# Replacements in an antibody Fv modelled against a Pseudomonas DUF600 family protein

Target, a DUF600 family protein from Pseudomonas: MSTDQGIYQGLGEILSAIAPQQAQWVSVEVELSPTGDHAKLFYDYQTEGSEPQWFVPEPARVDHDIRLLLIKLRAYFAGNNLFEQGKPWTRCMIKLDLQTGKFAADFKYE

Starting Fv, numbered sequentially along each chain: VH: QVQLVQSGAEVKKPGASVKVSCKASGYTSNNYFINWVRQATGQGLEWMGWMNRNSGVPGYAQKFQGRVTMTRNTSISTAYMELSSLRSEDTAVYYCARLPSPYLPYSDDEESVWGQGTTVTVSS VL: QSVLTQPPSVSAAPGQKVTISCSGSSSNIGSYSVYWYQQLPGTAPKLLIYSNNNRPSGIPDRFSGSKSGTSATLGITGLQTGDEADYYCGTWDLDITIQYVFGGGTKLTVL

The two are predicted to dock like this:
């Protein structure tokens, strides 16, 4: 199993665990510091028939483990020359579709 | 009182598949993980994976990736573990269990319970 | 080759004390709470200690747990013949992905 596939699996498992009841999808947008020693995390979800809503997961472990997985992912990009603009991405949006299991990740570069 | 009740013993031939069920009762929340753990005779406990009951999203142990499938039917509060391409070393007792999760509210750690176990014998 | 290392066996006389060690790493014991399980012969495991040092209802206070760094310890005082069992430590491990890991187990014999 490739390293990035395992990291995406871990991110999906965490998002699945924290998803509010009846959510169709759940997402986290992460602003990750240059060294990865801190992050800002914003969570959203949507239930059928409602607008997307933000939420805050209860256990602090959630933020911590997502940050650690993203540190590893950014290191994976560095080690495989995957940065689109020759410099590290600073933001990541991870979305899990709970009805299909489809996982999406988008990266933003400053 | 929280309970996990598993399906009965299975005897299988090499190359076959087995599907073990685990019915949950007594839980006050639908947001929990069902874990699957196996134990060969005279051996230790081996974690196979977990699945969130609400989402049905599984996480598999690397050793079993590609051979194990975990599913559930929420209307009857039942989780399933299917192991394919059986071989003699898959002979074991298979448990479902609620193990604590670092990503869920911890309020029910004391209610972590194990099913009674399902013996699967793979005859050569 | 369990991720968590336990002694294979320990023994002591009734009334005495034993400790069972569990050695791990920063990705498991160093980061997550440790749980202990008792498995009596022929039965499913039962939760004995949760969140490093807490006892579920019905577990007597002669069972205790502690954690320091990347190691954890189960203590059993006032040993009884009914304590003969296999004992496992368990915890979460985050390396590439999140997984649950068990120690190899310790057989306790009460002589």
């Amino acid at each position: 199993m490739s390293t990035d596939q395992g990291i995406y699996q871990g991110l999906g498992e965490i998002l699945s665990a924290i998803a509010p009841q009846q959510a169709q999808w759940v997402s986290v947008e992460v602003e990750l510091s240059p060294t990865g020693d801190h992050a800002k995390l914003f969570y959203d979800y949507q239930t059928e028939g409602s607008e997307p809503q933000w939420f805050v997961p209860e256990p602090a472990r959630v933020d911590h483990d997502i940050r650690l997985l993203l540190i590893k992912l950014r290191a994976y990009f560095a080690g495989n020359n995957l940065f689109e603009q020759g410099k590290p991405w600073t933001r990541c949006m991870i979305k899990l579709d709970l009805q299909t299991g489809k996982f999406a990740a988008d990266f933003k570069y400053e | 009182q929280v309970q996990l009740v598993q399906s009965g013993a299975e005897v299988k031939k090499p190359g076959a598949s087995v599907k073990v069920s685990c019915k949950a009762s007594g839980y006050t929340s639908n947001n929990y993980f069902i874990n699957w753990v196996r134990q060969a005779t005279g051996q230790g406990l081996e974690w196979m994976g977990w699945m969130n009951r609400n989402s049905g999203v599984p996480g598999y142990a690397q050793k079993f990736q590609g051979r194990v499938t975990m599913t559930r039917n929420t209307s009857i509060s039942t989780a399933y573990m299917e192991l394919s391409s059986l071989r003699s070393e898959d002979t074991a007792v298979y448990y479902c269990a609620r193990l604590p999760s670092p990503y869920l509210p911890y309020s029910d750690d004391e209610e972590s319970v194990w099913g009674q176990g399902t013996t699967v014998t793979v005859s050569s | 080759q369990s991720v968590l290392t336990q002694p294979p066996s320990v023994s002591a006389a009734p009334g005495q004390k034993v400790t069972i060690s569990c050695s791990g790493s920063s990705s498991n014991i160093g980061s997550y709470s440790v749980y202990w399980y008792q498995q009596l012969p022929g039965t499913a495991p039962k939760l004995l200690i949760y969140s490093n040092n807490n006892r579920p209802s019905g577990i007597p206070d002669r069972f205790s747990g502690s954690k320091s760094g990347t190691s954890a310890t189960l203590g059993i005082t006032g040993l009884q013949t009914g304590d003969e069992a296999d004992y496992y430590c368990g915890t979460w491990d985050l390396d590439i992905t999140i997984q649950y890991v068990f120690g190899g187990g310790t057989k306790l014999t009460v002589l």

All structures and outcomes described here were computed predictions, not laboratory measurements.

1. Heavy Y103N + light S31K+Y32N replaced two tyrosines that lay against target R61 and hydrogen-bonded to target D65. Heavy Y103 also contacted target I14 and V62, and light S31 had a backbone hydrogen bond with target R61. The calculation strongly disfavored the variant and found no reliable pose. Losing both rings was a plausible cause, but no replacement was tested alone.

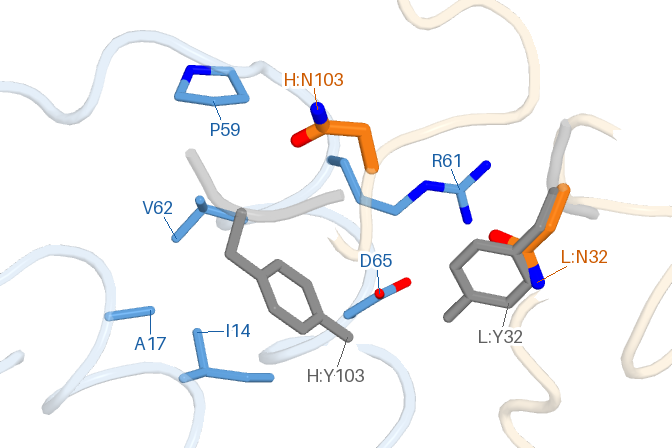
Heavy Y103N and light Y32N laid onto the parent pose, with old side chains gray, new ones orange, and target I14, A17, P59, R61, V62 and D65 blue. Here and below, any dashes link polar atoms that lie close in one sampled model; the description keeps to bonds found in a majority of the models.

2. Heavy N54K+P58T + light S31G changed residues that grazed target Q21, grazed target E13 and had a backbone bond with target R61, respectively. The modelled interaction got stronger, and this variant became the parent sequence. Heavy T58 gained a backbone hydrogen bond with target Q9, heavy V57 met target E13 and L96, and light G31 kept the backbone bond. Heavy K54 only skirted target residues 20–23 and L98. Better seating of CDR-H2 may have helped, though individual contributions were unresolved.

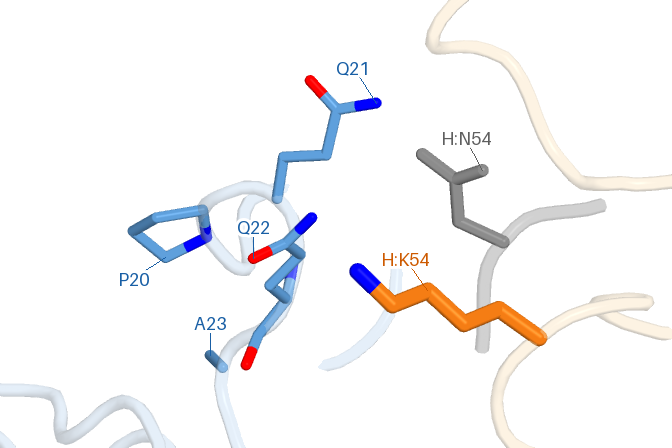
Heavy N54K beside target P20, Q21, Q22 and A23.

3. Heavy F33H+N52S replaced a ring resting on target A17 and an amide hydrogen-bonded to target S16. The variant was inferior by the score. Heavy H33 touched both target residues and heavy S52 kept the bond, so local contacts explained little. Histidine may have suited the nonpolar alanine less well.

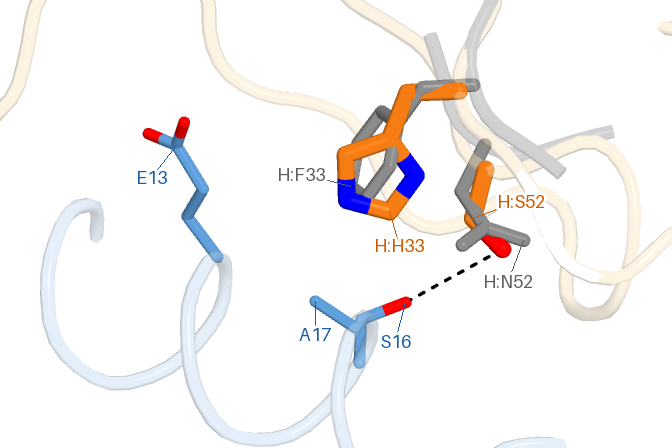
Heavy F33H+N52S with target E13, S16 and A17.

4. Heavy G56P altered a CDR-H2 glycine without persistent target contact. It was favored by the calculation and joined the parent sequence. The proline lay against target Q99 and T100, while heavy S55 traded its hydrogen bond with target S16 for one with the backbone of target L98. Added packing and a stiffer loop probably outweighed the loss of hydrogen bonds from heavy W50 and N52.

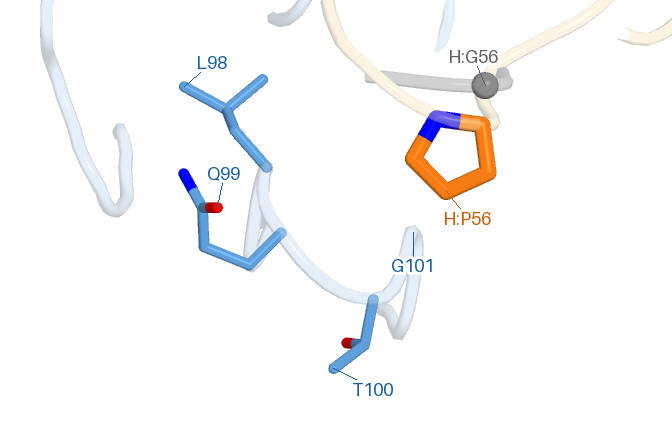
Heavy G56P with target L98, Q99, T100 and G101.

5. Heavy T58P + light G31D changed residues with backbone hydrogen bonds to target Q9 and R61, respectively. The modelled interaction got much weaker. Light D31 kept its bond, but heavy P58 did not, and heavy S55 lost its bond to target L98. Proline may have unsettled CDR-H2, although a cost from the aspartate could not be excluded.

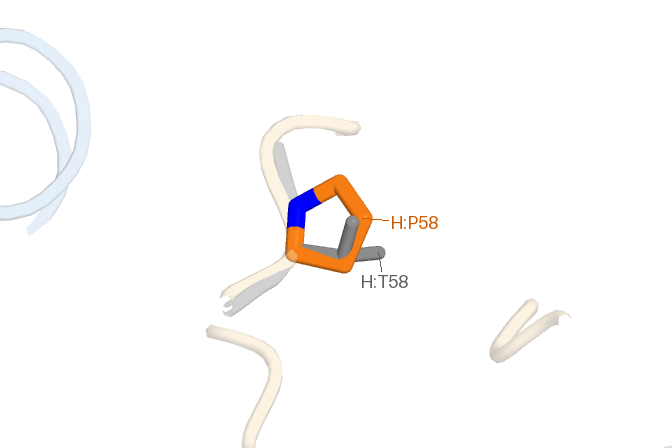
Heavy T58P, with no target residue near enough to draw.

6. Light D95F+T97I replaced the salt-bridge partner of target K72 and a threonine lying along target Q9, G10 and E13. The calculation disfavored this variant. Light F95 made a backbone hydrogen bond with target K72, and light I97 met target G6, while light I96 lost its packing on target G6 and I7. The bulkier, nonpolar pair may have displaced CDR-L3.

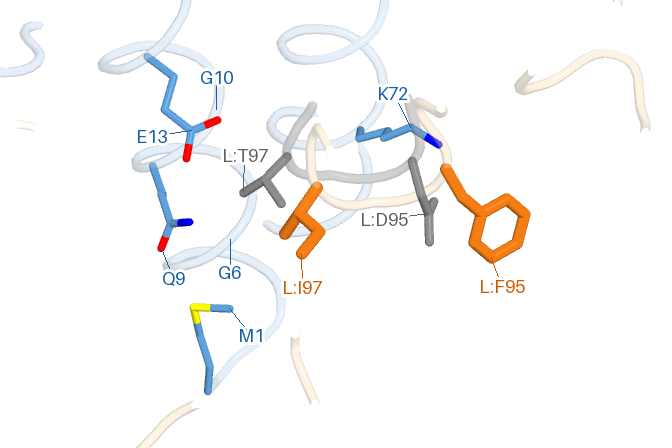
Light D95F+T97I with target G6, Q9, G10, E13 and K72.

7. Heavy G59H+P105H + light Y32N changed a glycine grazing target Q9 and E13, a proline against target E58 and P59, and the tyrosine engaging target R61 and D65. The variant was far inferior by the score, with no dependable pose. It shared light Y32N with variant 1, which suggested, without proving, that this tyrosine mattered.

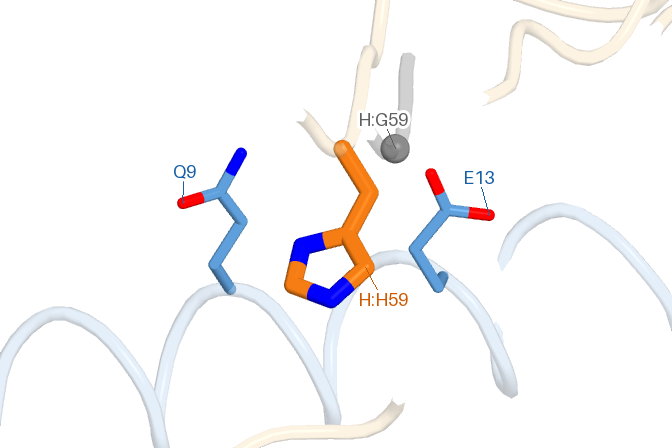
Heavy G59H near target Q9 and E13.

8. Light I96L+Q99N replaced an isoleucine touching target G6 and I7 and a glutamine without lasting contact. The variant was superior by the score and became the parent sequence. Light L96 rested on target T3 and G6, light N99 remained unengaged, and the salt bridge between light D95 and target K72 disappeared. Leucine's different branching may have fitted the helix better, although an indirect effect of the asparagine remained possible.

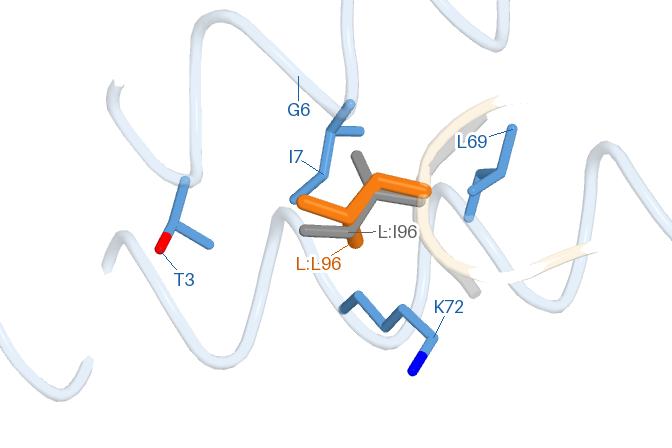
Light I96L with target T3, G6, I7, L69 and K72.

9. Heavy S101D added charge at a CDR-H3 position lacking stable target contact. The modelled interaction was essentially unchanged, and the parent sequence was retained. The aspartate also stayed clear of the target, which probably explained the tolerance.

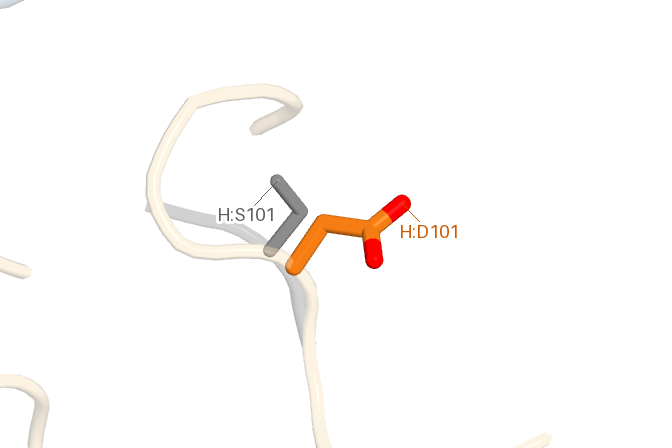
Heavy S101D, with no target residue within drawing range.

10. Heavy N30T+T58P replaced an asparagine hydrogen-bonded to target Q21 and the threonine with a backbone bond to target Q9. The modelled interaction got weaker. Heavy T30 and Y32 both lost contact with target Q21, a plausible cost. Heavy P58 kept the backbone bond this time, but heavy S55 again lost its bond to target L98, consistent with proline disturbing the loop.

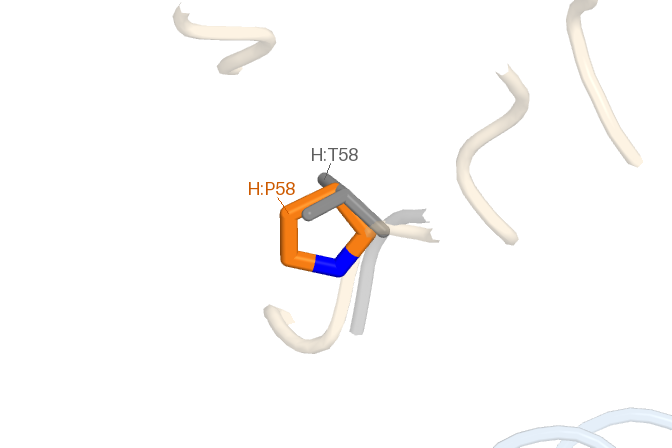
Heavy T58P, with no target residue close enough to show.

11. Heavy G59R put a long, charged side chain where glycine had only brushed target Q9 and E13. It was strongly disfavored by the calculation. The arginine packed against target E13, but heavy F33 lost its packing on target S16, heavy S55 its bond to target L98, and heavy V57 its packing on target L96. The site probably required glycine's small size or backbone freedom.

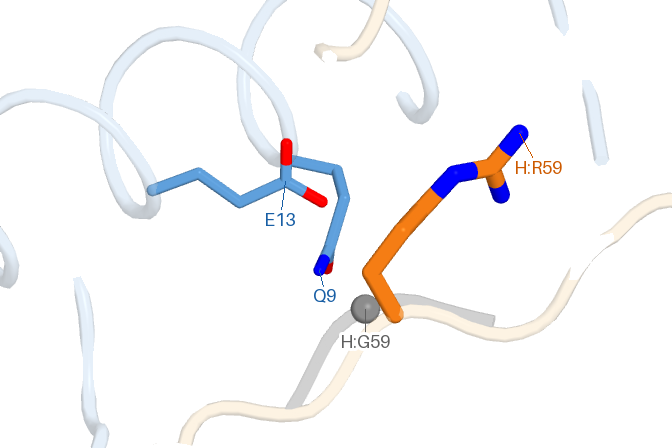
Heavy G59R with target Q9 and E13.

12. Heavy G59R+E111S + light L96I changed the same glycine, a glutamate without regular contact, and the leucine on target T3 and G6. The variant was far inferior by the score. Heavy R59 again met target E13, heavy S111 stayed unengaged, and light I96 returned to target G6 and I7. Given variant 11, the arginine was probably enough to explain the decline.

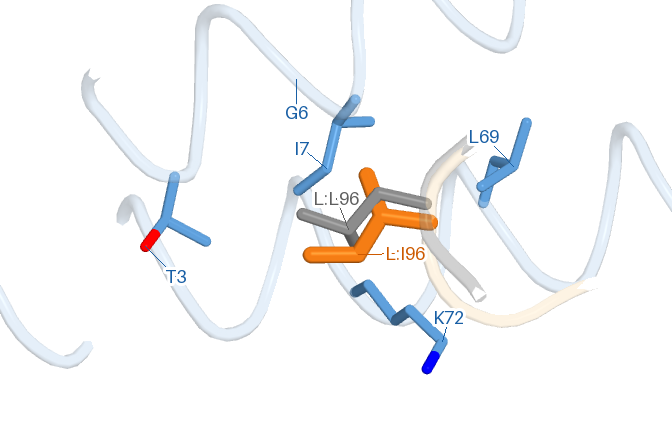
Light L96I with target T3, G6, I7, L69 and K72.

13. Heavy G59R+S101D replaced the glycine near target Q9 and E13 and the noncontacting CDR-H3 serine. The modelled interaction became much weaker. Heavy R59 lay against target E13, and heavy F33 and S55 lost the same contacts as in variant 11. The aspartate, still unengaged, apparently offered no compensation.

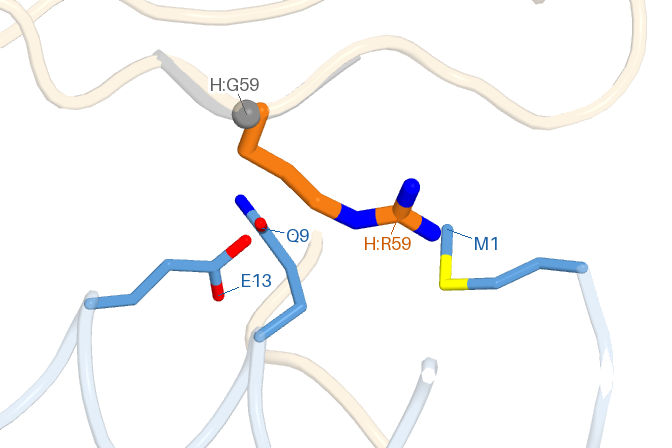
Heavy G59R with target M1, Q9 and E13.

14. Heavy G59R + light L96I changed the glycine bordering target Q9 and E13 and the leucine contacting target T3 and G6. The calculation disfavored the pair by a wide margin. Light I96 met target G6 and I7, and heavy R59 formed a salt bridge with target E13. Even complementary charge seemed unable to repay the loss of glycine.

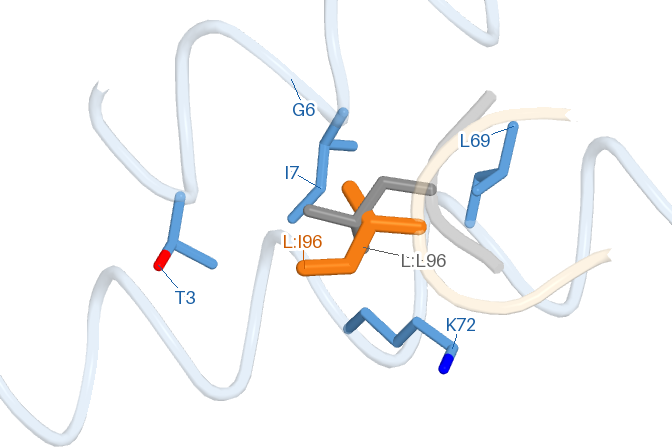
Light L96I beside target T3, G6, I7, L69 and K72.

15. Heavy Y32M+G59I replaced a ring against target Q21 and the glycine beside target Q9 and E13. By the score, the variant was greatly inferior. Heavy M32 made no lasting contact, while heavy I59 pressed on target E13. Although the replacements were not separated, the result suggested that uncharged bulk was also unsuitable at heavy position 59.

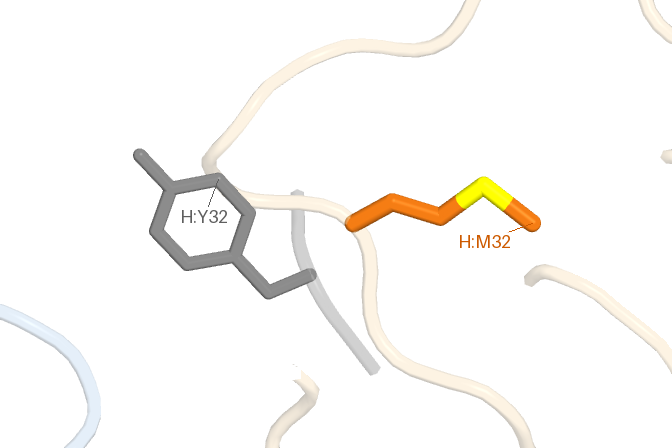
Heavy Y32M, with the parent laid onto the new pose and no target residue near enough to draw.

16. Heavy Y32F+S55G + light I98N changed residues resting on target Q21, L98 and E13, respectively, the latter two also making hydrogen bonds involving backbone atoms. The modelled interaction got weaker, and the pose shifted. Heavy F32 lost its contact, heavy G55 only grazed target L98, and light N98 moved to target G10. Any of these losses could have contributed.

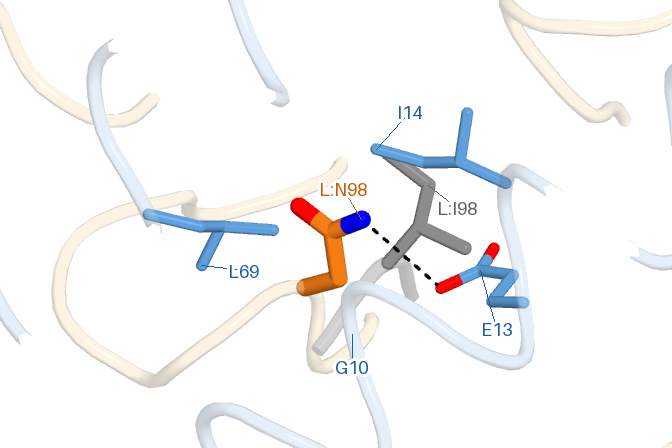
Light I98N with target G10, E13, I14 and L69.

Variant 8 was the best overall and was strongly favored over the start by the calculation. It carried heavy N54K+G56P+P58T + light S31G+I96L+Q99N, and its interface was predicted with confidence.

Final Fv: VH: QVQLVQSGAEVKKPGASVKVSCKASGYTSNNYFINWVRQATGQGLEWMGWMNRKSPVTGYAQKFQGRVTMTRNTSISTAYMELSSLRSEDTAVYYCARLPSPYLPYSDDEESVWGQGTTVTVSS VL: QSVLTQPPSVSAAPGQKVTISCSGSSSNIGGYSVYWYQQLPGTAPKLLIYSNNNRPSGIPDRFSGSKSGTSATLGITGLQTGDEADYYCGTWDLDLTINYVFGGGTKLTVL

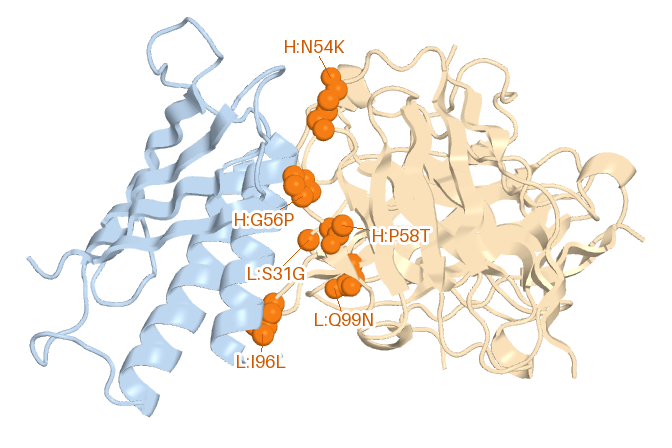
The final complex, with the target pale blue, the binder pale orange and side chains differing from the start as orange spheres.

The predictions favored tyrosines at heavy 103 and light 32, whose rings packed against target R61 and which hydrogen-bonded to target D65, although neither was replaced alone. In CDR-H2, the clearest preferences were proline at heavy 56, against target Q99 and T100, and glycine at heavy 59. Evidence from combined replacements supported small hydroxyl-bearing residues at heavy 55 and 58, an amide at heavy 30 and tyrosine at heavy 32 beside target Q21, and a nonpolar ring at heavy 33 over target A17. Along the target's first helix, the preferred arrangement was aliphatic light L96 and I98 flanking the smaller, polar light T97.

The predictions disfavored every variant with a side chain at heavy 59, as well as combinations that restored proline at heavy 58, removed interface tyrosines or put larger nonpolar residues at light 95 and 97. Loop fit appeared to matter more than charge pairing, since the best variant gave up a salt bridge and a strongly disfavored one gained one.